Computational notes on a minibinder for a Bacillota nucleotidyltransferase

The most distinctive residue of this site is a leucine on a loop, a greasy spot with acidic residues close by. It belongs to a putative nucleotidyltransferase from Bacillota, and the binder is a minibinder of 90 residues. In these notes, structures and binding effects alike are inferred by computation, not observed; whether any design really binds is unknown.

Target sequence: MVNNLDERIVLRIREIGQLYPIERIVLFGSRARGDHRPTSDIDLAIFPLPGLNSRGHMISDLDELNTLLKIDTLIINRGVEPKIIDNILKEGVTLYERAGDKTP
Starting binder sequence: QQPLSELAEEYIQLFRDKAERLIERYFRRDGGSERSFREFRQKLEQAARNLRRRFEQQGHGRDRQGSVMELFRRFLRAFRERRRRRRRRQ

Modelled complex:
């Protein structure tokens, strides 16, 4: 179990990371901090690679994870405030990182 | 921390919310009819009422999340079947 997430859910998130042009998937929010409730959302920050065009298929795959919990995705791009990104990197837990990337 | 009835209510709400998101996506993206949208919503509400009744009758919530997940999988199967038939007509 990773930050109170079922290991099977984490494995599926990693499979999704491999299927799409994604550099990193970071768990953030209450589950990353540990102050969540059992029913709290799963907040995922998606750090994309070039070529992540249609996000609908990725989001659909995430929504169909074997969990009732809501999957909130934030795709990191130039429009996201740097403060938000800093908080994610400060408190986040990396669930998936593409091979060859630096690890924090 | 939470009473069992509160947590059971939250799981039922999660099921309703997730199923509703799937139904709405079907309506917007796959050309599902407004009638199909309403029919799925009605079935969703009936399923939620049945789950609530079952949990009240048992008195103990041994695996309430698992019970809601089973119902969700059955809902998802029916939803995907209808989506498949819609695509064949396109």
């Amino acid at each position: 179990m990773v930050n109170n997430l079922d290991e099977r859910i984490v494995l599926r998130i990693r499979e999704i990371g491999q299927l799409y042009p994604i550099e990193r998937i970071v768990l953030f929010g209450s589950r990353a901090r540990g102050d969540h409730r059992p029913t709290s959302d799963i907040d995922l920050a998606i750090f994309p690679l070039p070529g992540l065009n249609s996000r609908g298929h990725m989001i659909s795959d995430l929504d169909e994870l074997n969990t009732l919990l809501k999957i909130d995705t934030l795709i990191i791009n130039r429009g996201v405030e740097p403060k938000i990104i800093d908080n994610i990197l400060k408190e986040g837990v990396t669930l998936y990182e593409r091979a060859g990337d630096k690890t924090p | 921390q939470q009473p069992l009835s509160e947590l059971a209510e939250e799981y039922i709400q999660l099921f309703r919310d997730k199923a509703e998101r799937l139904i709405e996506r079907y309506f917007r993206r796959d050309g599902g009819s407004e009638r199909s949208f309403r029919e799925f919503r009605q079935k969703l509400e009936q399923a939620a009422r049945n789950l609530r009744r079952r949990f009240e009758q048992q008195g103990h919530g041994r695996d309430r999340q698992g019970s809601v997940m089973e119902l969700f999988r059955r809902f998802l199967r029916a939803f995907r079947e209808r989506r498949r038939r819609r695509r064949r007509r396109q």

That leucine is target L68. Near it lie target N66 and T67, the acidic D63 and E64, and a second loop with R37, P38 and T39. The starting binder covers the site with its first and third helices. On the first, binder L7 rests on target P38, Y11 and L14 on target T39, and F15 on target L68, while K18 and R25 reach target D63. On the third, binder V68, M69 and F72 cover target L68. This is the first current lead.

The first design carries E10->I, R21->E and Q65->M. On the first helix, binder E10 forms a salt bridge with target R37 and both hydrogen-bonds to and packs against target T39. R21 only grazes target K70, and Q65, on the third helix, has no steady contact. Together the mutations are predicted to leave the binder a much weaker binder. The model no longer places it with confidence, so new contacts cannot be read. Isoleucine cannot pair with the charge of target R37, which may be part of the reason.

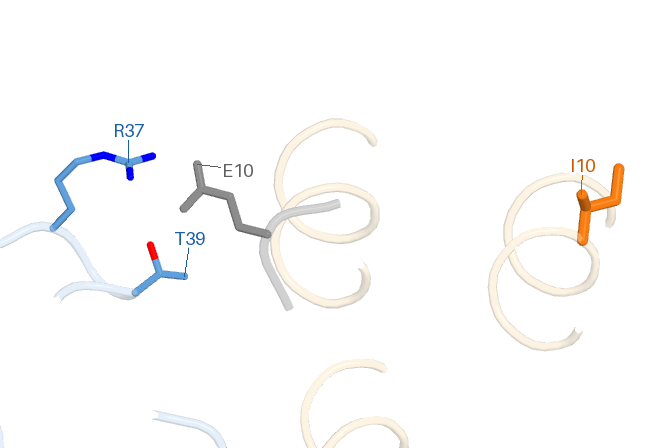
E10->I laid onto the earlier design's pose, with the old side chain gray, the new one orange and target R37 and T39 blue. Dashes in these pictures mark polar contacts in a single prediction; the text follows the consensus of the predictions, so the two can differ.

The next design carries L22->I, Y26->R and R80->H. Binder L22 and Y26, on the first helix, touch nothing steadily; R80, on the third, forms a salt bridge with target E64. The set yields a binder that, compared to the current lead, is predicted to grip the target more firmly, and it becomes the current lead. I22 now packs against target E64, and R26 and R25 both form salt bridges with it. K18 also packs on target T67, while H80 has no steady contact. The new positive charge at position 26 probably helps make up for the one lost at position 80.

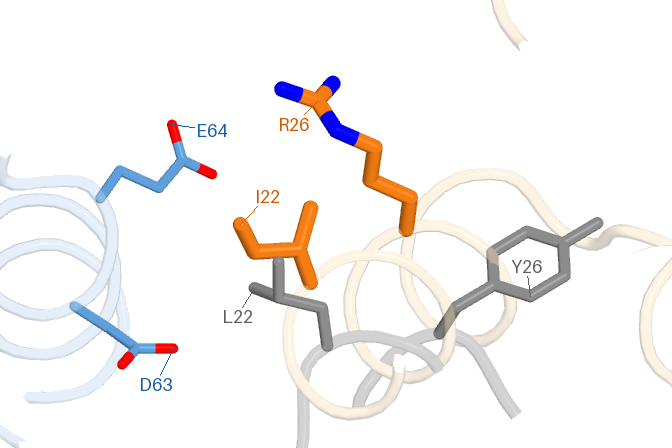
L22->I and Y26->R beside target D63 and E64.

Now F15->Y, M69->A and R73->Y go in together. In the current lead, binder F15 only skims target L68, M69 covers target N66, T67 and L68, and R73 hydrogen-bonds to target N66. Carrying these mutations, the binder is, in relation to the current lead, predicted to be badly impaired in binding, and they are dropped. Y15 packs on target L68, and Y73 packs on target N66 and hydrogen-bonds to the backbone of target E64 and L65, but A69 keeps only target T67. Alanine is probably too small to cover what methionine covered.

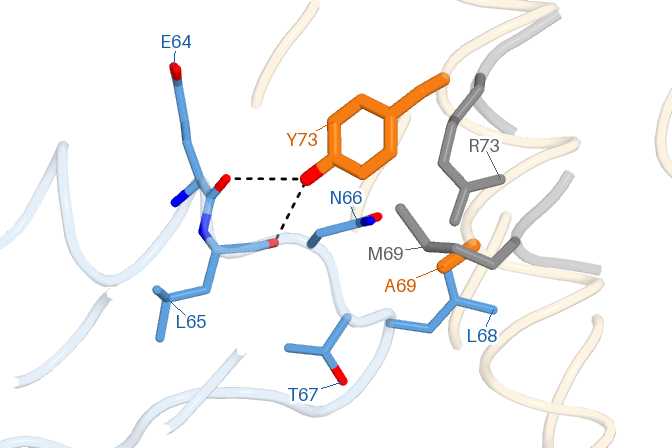
M69->A and R73->Y near target E64, L65, N66, T67 and L68.

Another design combines Q65->L, M69->Q and R73->Q, all on the third helix. Binder Q65 hydrogen-bonds to target T67 and packs on target L69; M69 and R73 make the contacts just described. Now, when it comes to this trio, binding to the target is predicted to get worse, so the current lead stays. L65 packs on target L68 and L69, Q69 keeps target T67 and L68 but loses N66, and Q73 still hydrogen-bonds to target N66. A polar glutamine probably suits greasy target L68 less well than methionine does.

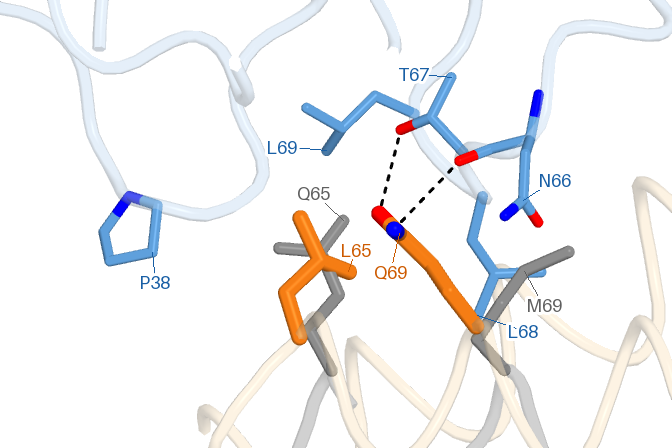
Q65->L and M69->Q near target P38, N66, T67, L68 and L69.

E6->R, R21->D and R29->L all fall on the first helix. Binder E6 barely reaches target R37, R21 forms a salt bridge with target D63, and R29 has no steady contact. These mutations are predicted to leave the binder a weaker binder, and none is kept. R6 puts a positive charge close to target R37, D21 and L29 touch nothing steadily, and R25 loses its salt bridge with target E64. Like charges probably repel at position 6, and aspartate cannot pair with target D63, but the two effects are not separated.

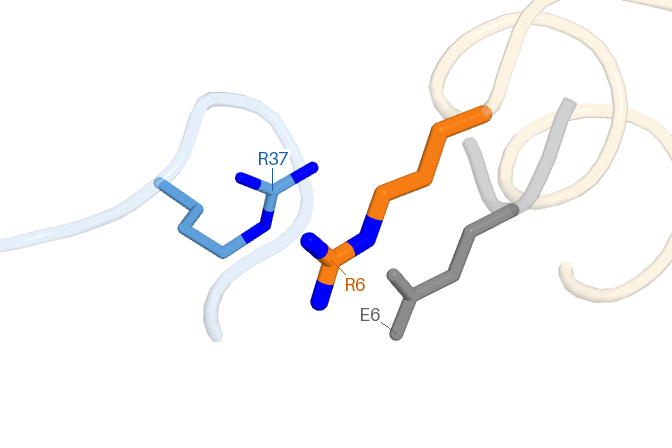
E6->R near target R37.

The next combination is Y11->F, R21->M and R73->L. Binder Y11 packs on target T39, R21 pairs with target D63, and R73 hydrogen-bonds to target N66. The set yields a binder that, compared to the current lead, is predicted to grip the target less firmly, and the lead is unchanged. F11 packs on target P38 as well as T39, while M21 and L73 merely pack where the arginines made polar contacts. Losing those polar contacts is a plausible cause.

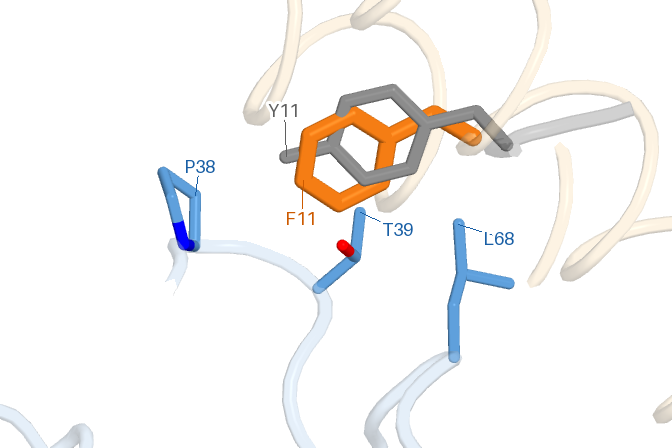
Y11->F near target P38, T39 and L68.

L7->I, Q65->K and M69->A come next. Binder L7 packs on target P38, Q65 holds target T67 and L69, and M69 covers target N66, T67 and L68. Carrying these mutations, the binder is, in relation to the current lead, predicted to be severely impaired in binding; it is set aside. I7 hardly meets target P38, K65 has no steady contact, and A69 only grazes target N66. The loss of greasy surface at position 69 is a likely contributor.

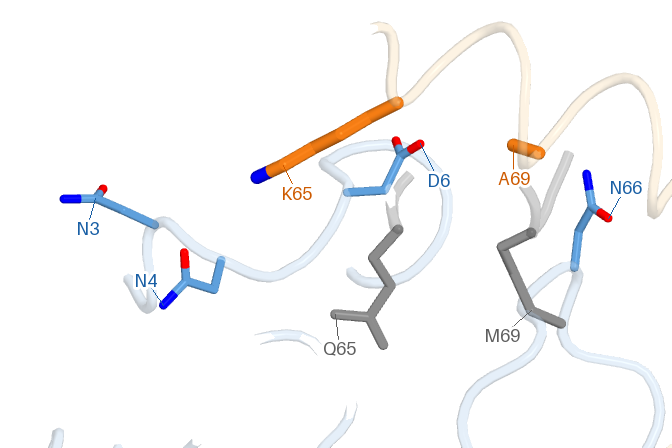
M69->A and Q65->K near target N3, N4, D6 and N66, with the old binder laid onto the new pose.

Y11->D, F15->Y and R29->P are again all on the first helix. Binder Y11 packs on target T39, F15 skims target L68, and R29 has no steady contact. Now, when it comes to this set, binding to the target is predicted to get much worse, so the lead holds. No trustworthy placement emerges, and the new contacts stay unknown. Proline tends to break helices, which may matter here, but the three mutations are not told apart.

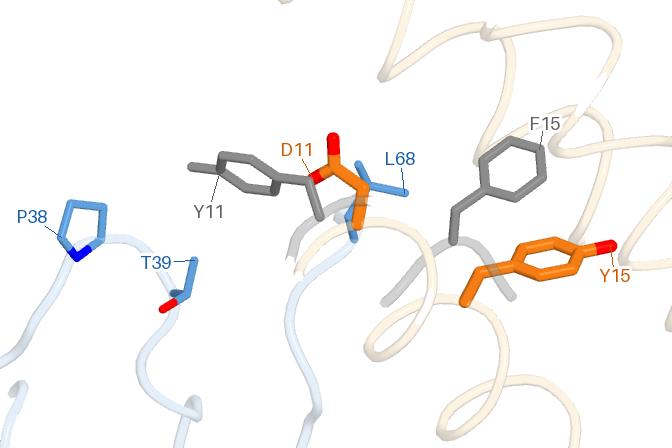
Y11->D and F15->Y near target P38, T39 and L68.

A smaller change pairs R21->W with R29->K. Binder R21 forms a salt bridge with target D63, and R29 has no steady contact. The pair is predicted to leave the binder a weaker binder and is not carried forward. W21 packs on target D63, K29 still touches nothing steadily, and R25 loses its own salt bridge with target D63. Tryptophan is bulky and uncharged, so it probably makes a poor partner for an acid.

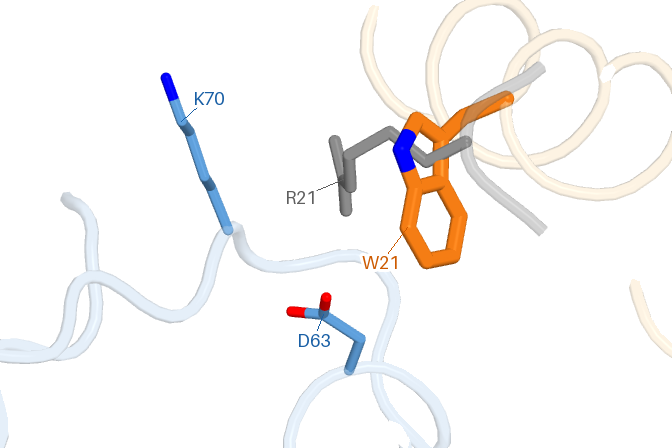
R21->W near target D63 and K70.

R21->K, R29->F and Q65->R follow. Binder R21 pairs with target D63, R29 has no steady contact, and Q65 holds target T67 and L69. The set yields a binder that, compared to the current lead, is predicted to grip the target far less firmly, and it is dropped. K21 keeps the salt bridge with target D63, but F29 and R65 have no steady contact, and R25 no longer pairs with target E64. Charge at position 21 is therefore not enough to rescue this combination; the lost contacts of Q65 may contribute.

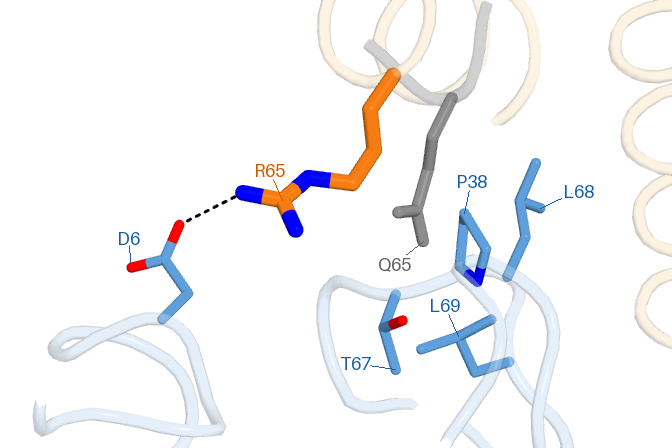
Q65->R near target D6, P38, T67, L68 and L69.

The next design carries K18->F and R73->T. Binder K18 hydrogen-bonds to the backbone of target D63, L65 and T67 and packs on target T67 and L68; R73 hydrogen-bonds to target N66. Carrying both mutations, the binder is, in relation to the current lead, predicted to be drastically impaired in binding, and the lead remains. Its placement is too uncertain to read contacts from. Phenylalanine's side chain cannot form the hydrogen bonds that lysine does, a likely part of the loss.

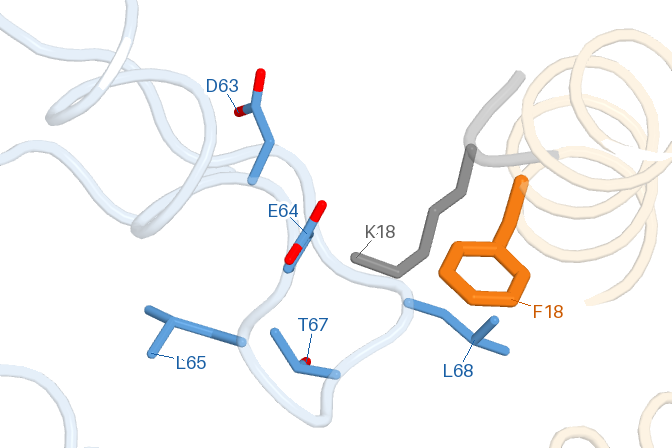
K18->F near target D63, E64, L65, T67 and L68.

Y11->D, L14->E and R25->Q are tried together. Binder Y11 and L14 both pack on target T39, while R25 forms salt bridges with target D63 and E64 and hydrogen-bonds to target S60. Now, when it comes to this trio, binding to the target is predicted to get far worse, and nothing is kept. Again the model commits to no placement. Glutamine has no charge with which to pair with the two acids, which may explain some of the loss.

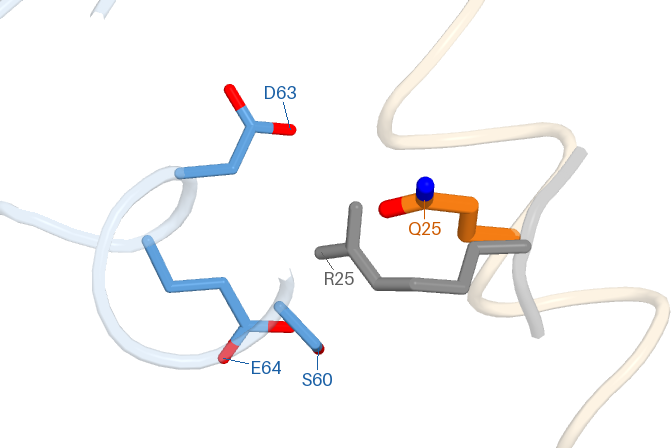
R25->Q laid onto the earlier design's pose, near target S60, D63 and E64.

E10->R, L14->H and R25->S touch the same helix. Binder E10 pairs with target R37 and holds target T39, L14 packs on target T39, and R25 holds target S60, D63 and E64. The set is predicted to leave the binder a far weaker binder, so the lead stands. The pose is unreliable, and no new contacts can be named. Arginine at position 10 would bring like charge to target R37, while serine gives up the charge facing the acids; either could contribute.

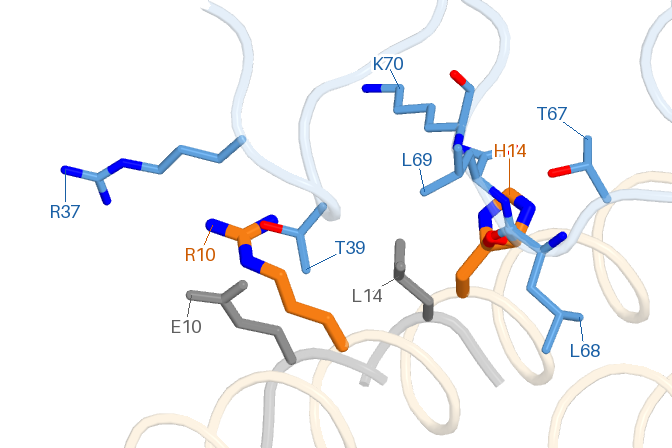
E10->R and L14->H near target R37, T39, T67, L68, L69 and K70.

Next come L7->M, K18->E and M69->W. Binder L7 packs on target P38, K18 hydrogen-bonds to the target backbone at D63, L65 and T67, and M69 covers target N66, T67 and L68. The set yields a binder that, compared to the current lead, is predicted to grip the target far less firmly, and it is abandoned. The model finds no dependable pose. Glutamate near target D63 and E64 probably adds repulsion, though the other two changes may also count.

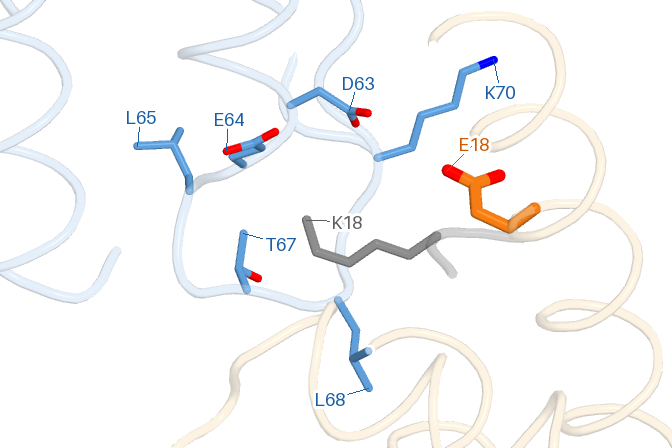
K18->E laid onto the earlier design's pose, near target D63, E64, L65, T67, L68 and K70.

D17->E, I23->T and L76->M involve three binder residues with no steady target contact, two on the first helix and one on the third. Carrying them, the binder is, in relation to the current lead, predicted to be improved in binding, and it becomes the current lead. The new side chains touch nothing steadily either. R21 now packs on target D63 besides pairing with it, but the contacts do not really explain the gain.

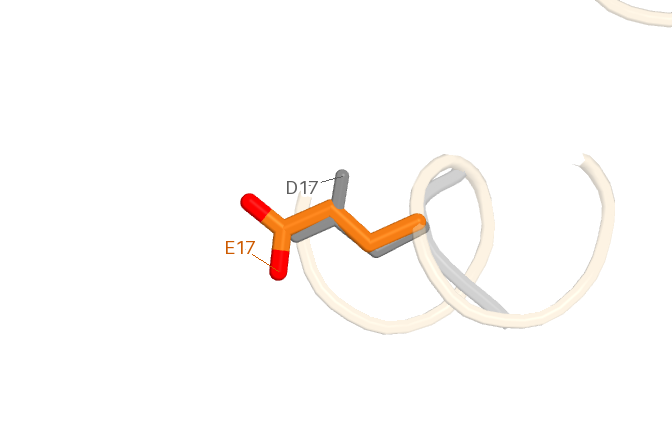
D17->E, with no target residue close enough to be drawn.

On the third helix, R64->T joins M69->L. Binder R64 has no steady contact, and M69 covers target N66, T67 and L68. Now, when it comes to this pair, binding to the target is predicted to get better, and both mutations are carried forward in a new current lead. L69 covers the same three target residues, Y11 now also packs on target L68, and Q65 no longer packs on target L69. Leucine is greasy and similar in size to methionine, so it plausibly fits the same place, but the share owed to T64 is unknown.

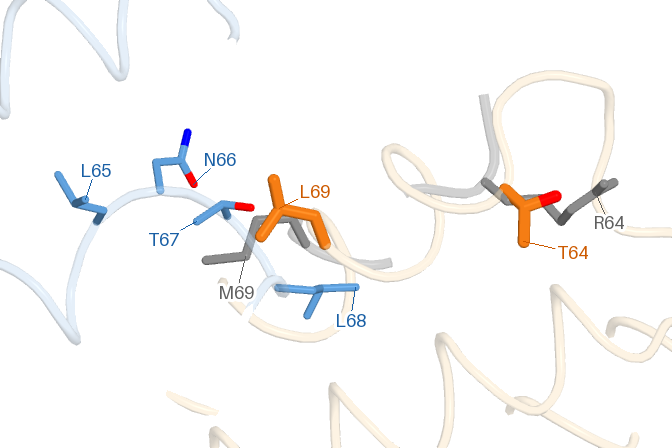
R64->T and M69->L near target L65, N66, T67 and L68.

I22->H and R25->Y sit where the first helix meets the target's acids. Binder I22 packs on target E64; R25 packs on target S60 and D63 and forms a salt bridge with D63. The two mutations are predicted to leave the binder a weaker binder, and the lead is kept. H22 hydrogen-bonds to target D63, and Q65 gains contacts with target T67 and L68, but Y25 has no steady contact and R26 loses its salt bridge with target E64. The loss of positive charge at position 25 is a likely reason.

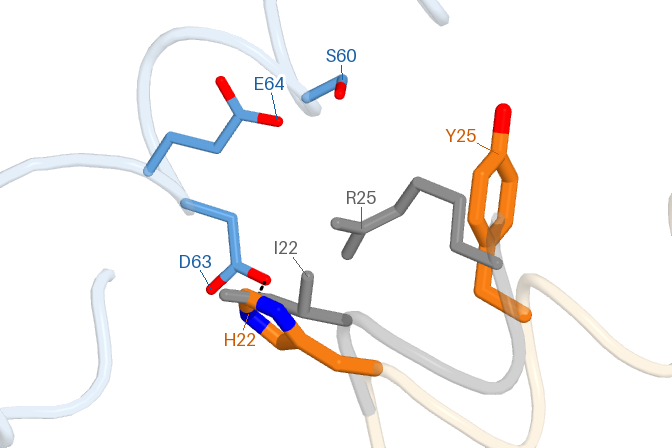
I22->H and R25->Y near target S60, D63 and E64.

E24->R, F72->Y and H80->R come next. Binder E24 and H80 have no steady contact, while F72 packs on target L68. The set yields a binder that, compared to the current lead, is predicted to grip the target about as firmly, so the lead is not replaced. Y72 still packs on target L68, and R24 and R80 touch nothing steadily. Tyrosine keeps the aromatic ring, which probably explains why that contact survives.

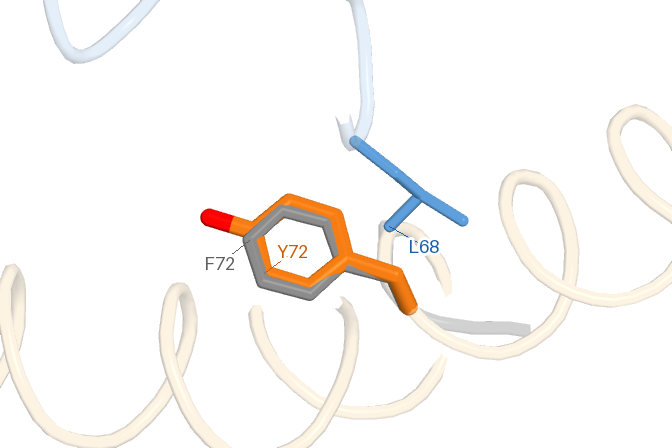
F72->Y near target L68.

L14->F, F15->I and L69->V alter three greasy binder residues. L14 packs on target T39, F15 skims target L68, and L69 covers target N66, T67 and L68. Carrying these mutations, the binder is, in relation to the current lead, predicted to be profoundly impaired in binding, and they are rejected. No confident placement is found. All three replacements are still greasy, so polarity is not the issue; a change of size or shape may be, but no single mutation can be blamed.

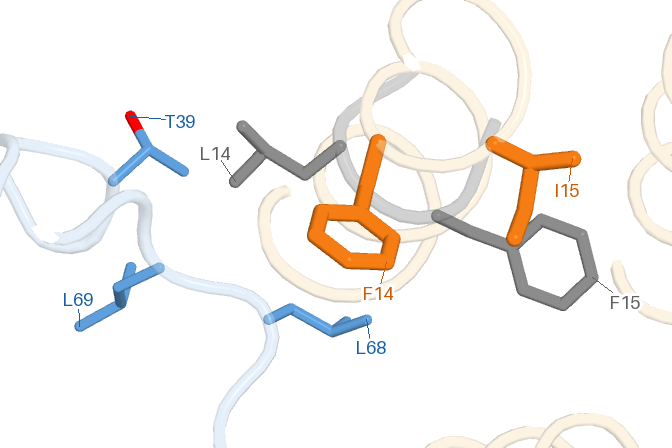
L14->F and F15->I laid onto the earlier design's pose, near target T39, L68 and L69.

The overall best is the design that brought in R64->T and M69->L, on top of the two sets carried forward before it. It is predicted to bind far better than the starting design, with a confidently modelled interface.

Final binder sequence: QQPLSELAEEYIQLFREKAERITERRFRRDGGSERSFREFRQKLEQAARNLRRRFEQQGHGRDTQGSVLELFRRFMRAFHERRRRRRRRQ

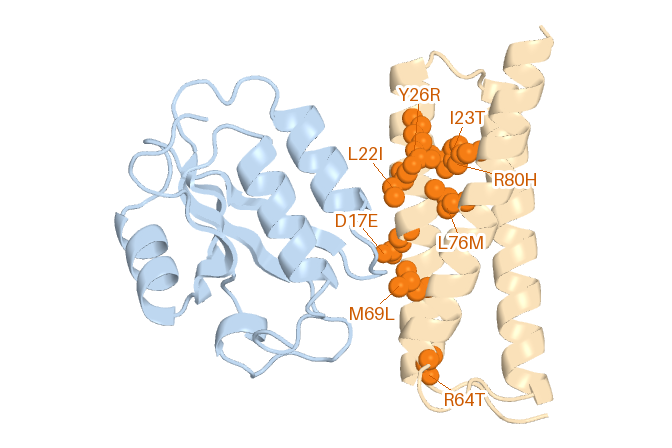
The whole final complex, with the target pale blue, the binder pale orange and the side chains that differ from the start shown as orange spheres.

What does this target want from a binder? The predictions favor a first helix with a greasy end, a positive end and an acid between. Leucine at binder position 7 suits target P38, and leucine at 14 suits target T39. Glutamate at 10 answers target R37, where isoleucine and arginine both appear in failing sets. Tyrosine at 11 is best kept, and aspartate there looks risky.

Farther along, lysine at 18 reaches the target backbone, and arginines at 21, 25 and 26 face target D63 and E64. Every replacement tried at 18, 21 or 25 comes in a set predicted to be worse. Lysine at 21 keeps the charge and still loses, but in company, so arginine is only the safer choice. Isoleucine at 22 adds a contact with target E64.

On the third helix, target L68 wants greasy cover from binder positions 68, 69 and 72. Leucine or methionine serves at 69; alanine, glutamine, tryptophan and valine all appear in losing sets. Phenylalanine or tyrosine seems acceptable at 72. Glutamine at 65 and arginine at 73 are worth keeping, with less certainty. The clearest things to avoid are acid facing target D63 and E64, positive charge facing target R37, and a small or polar side chain at 69. Since nearly every mutation arrived with others, these are leanings rather than rules, and residues far from the target can matter for reasons the contacts do not show.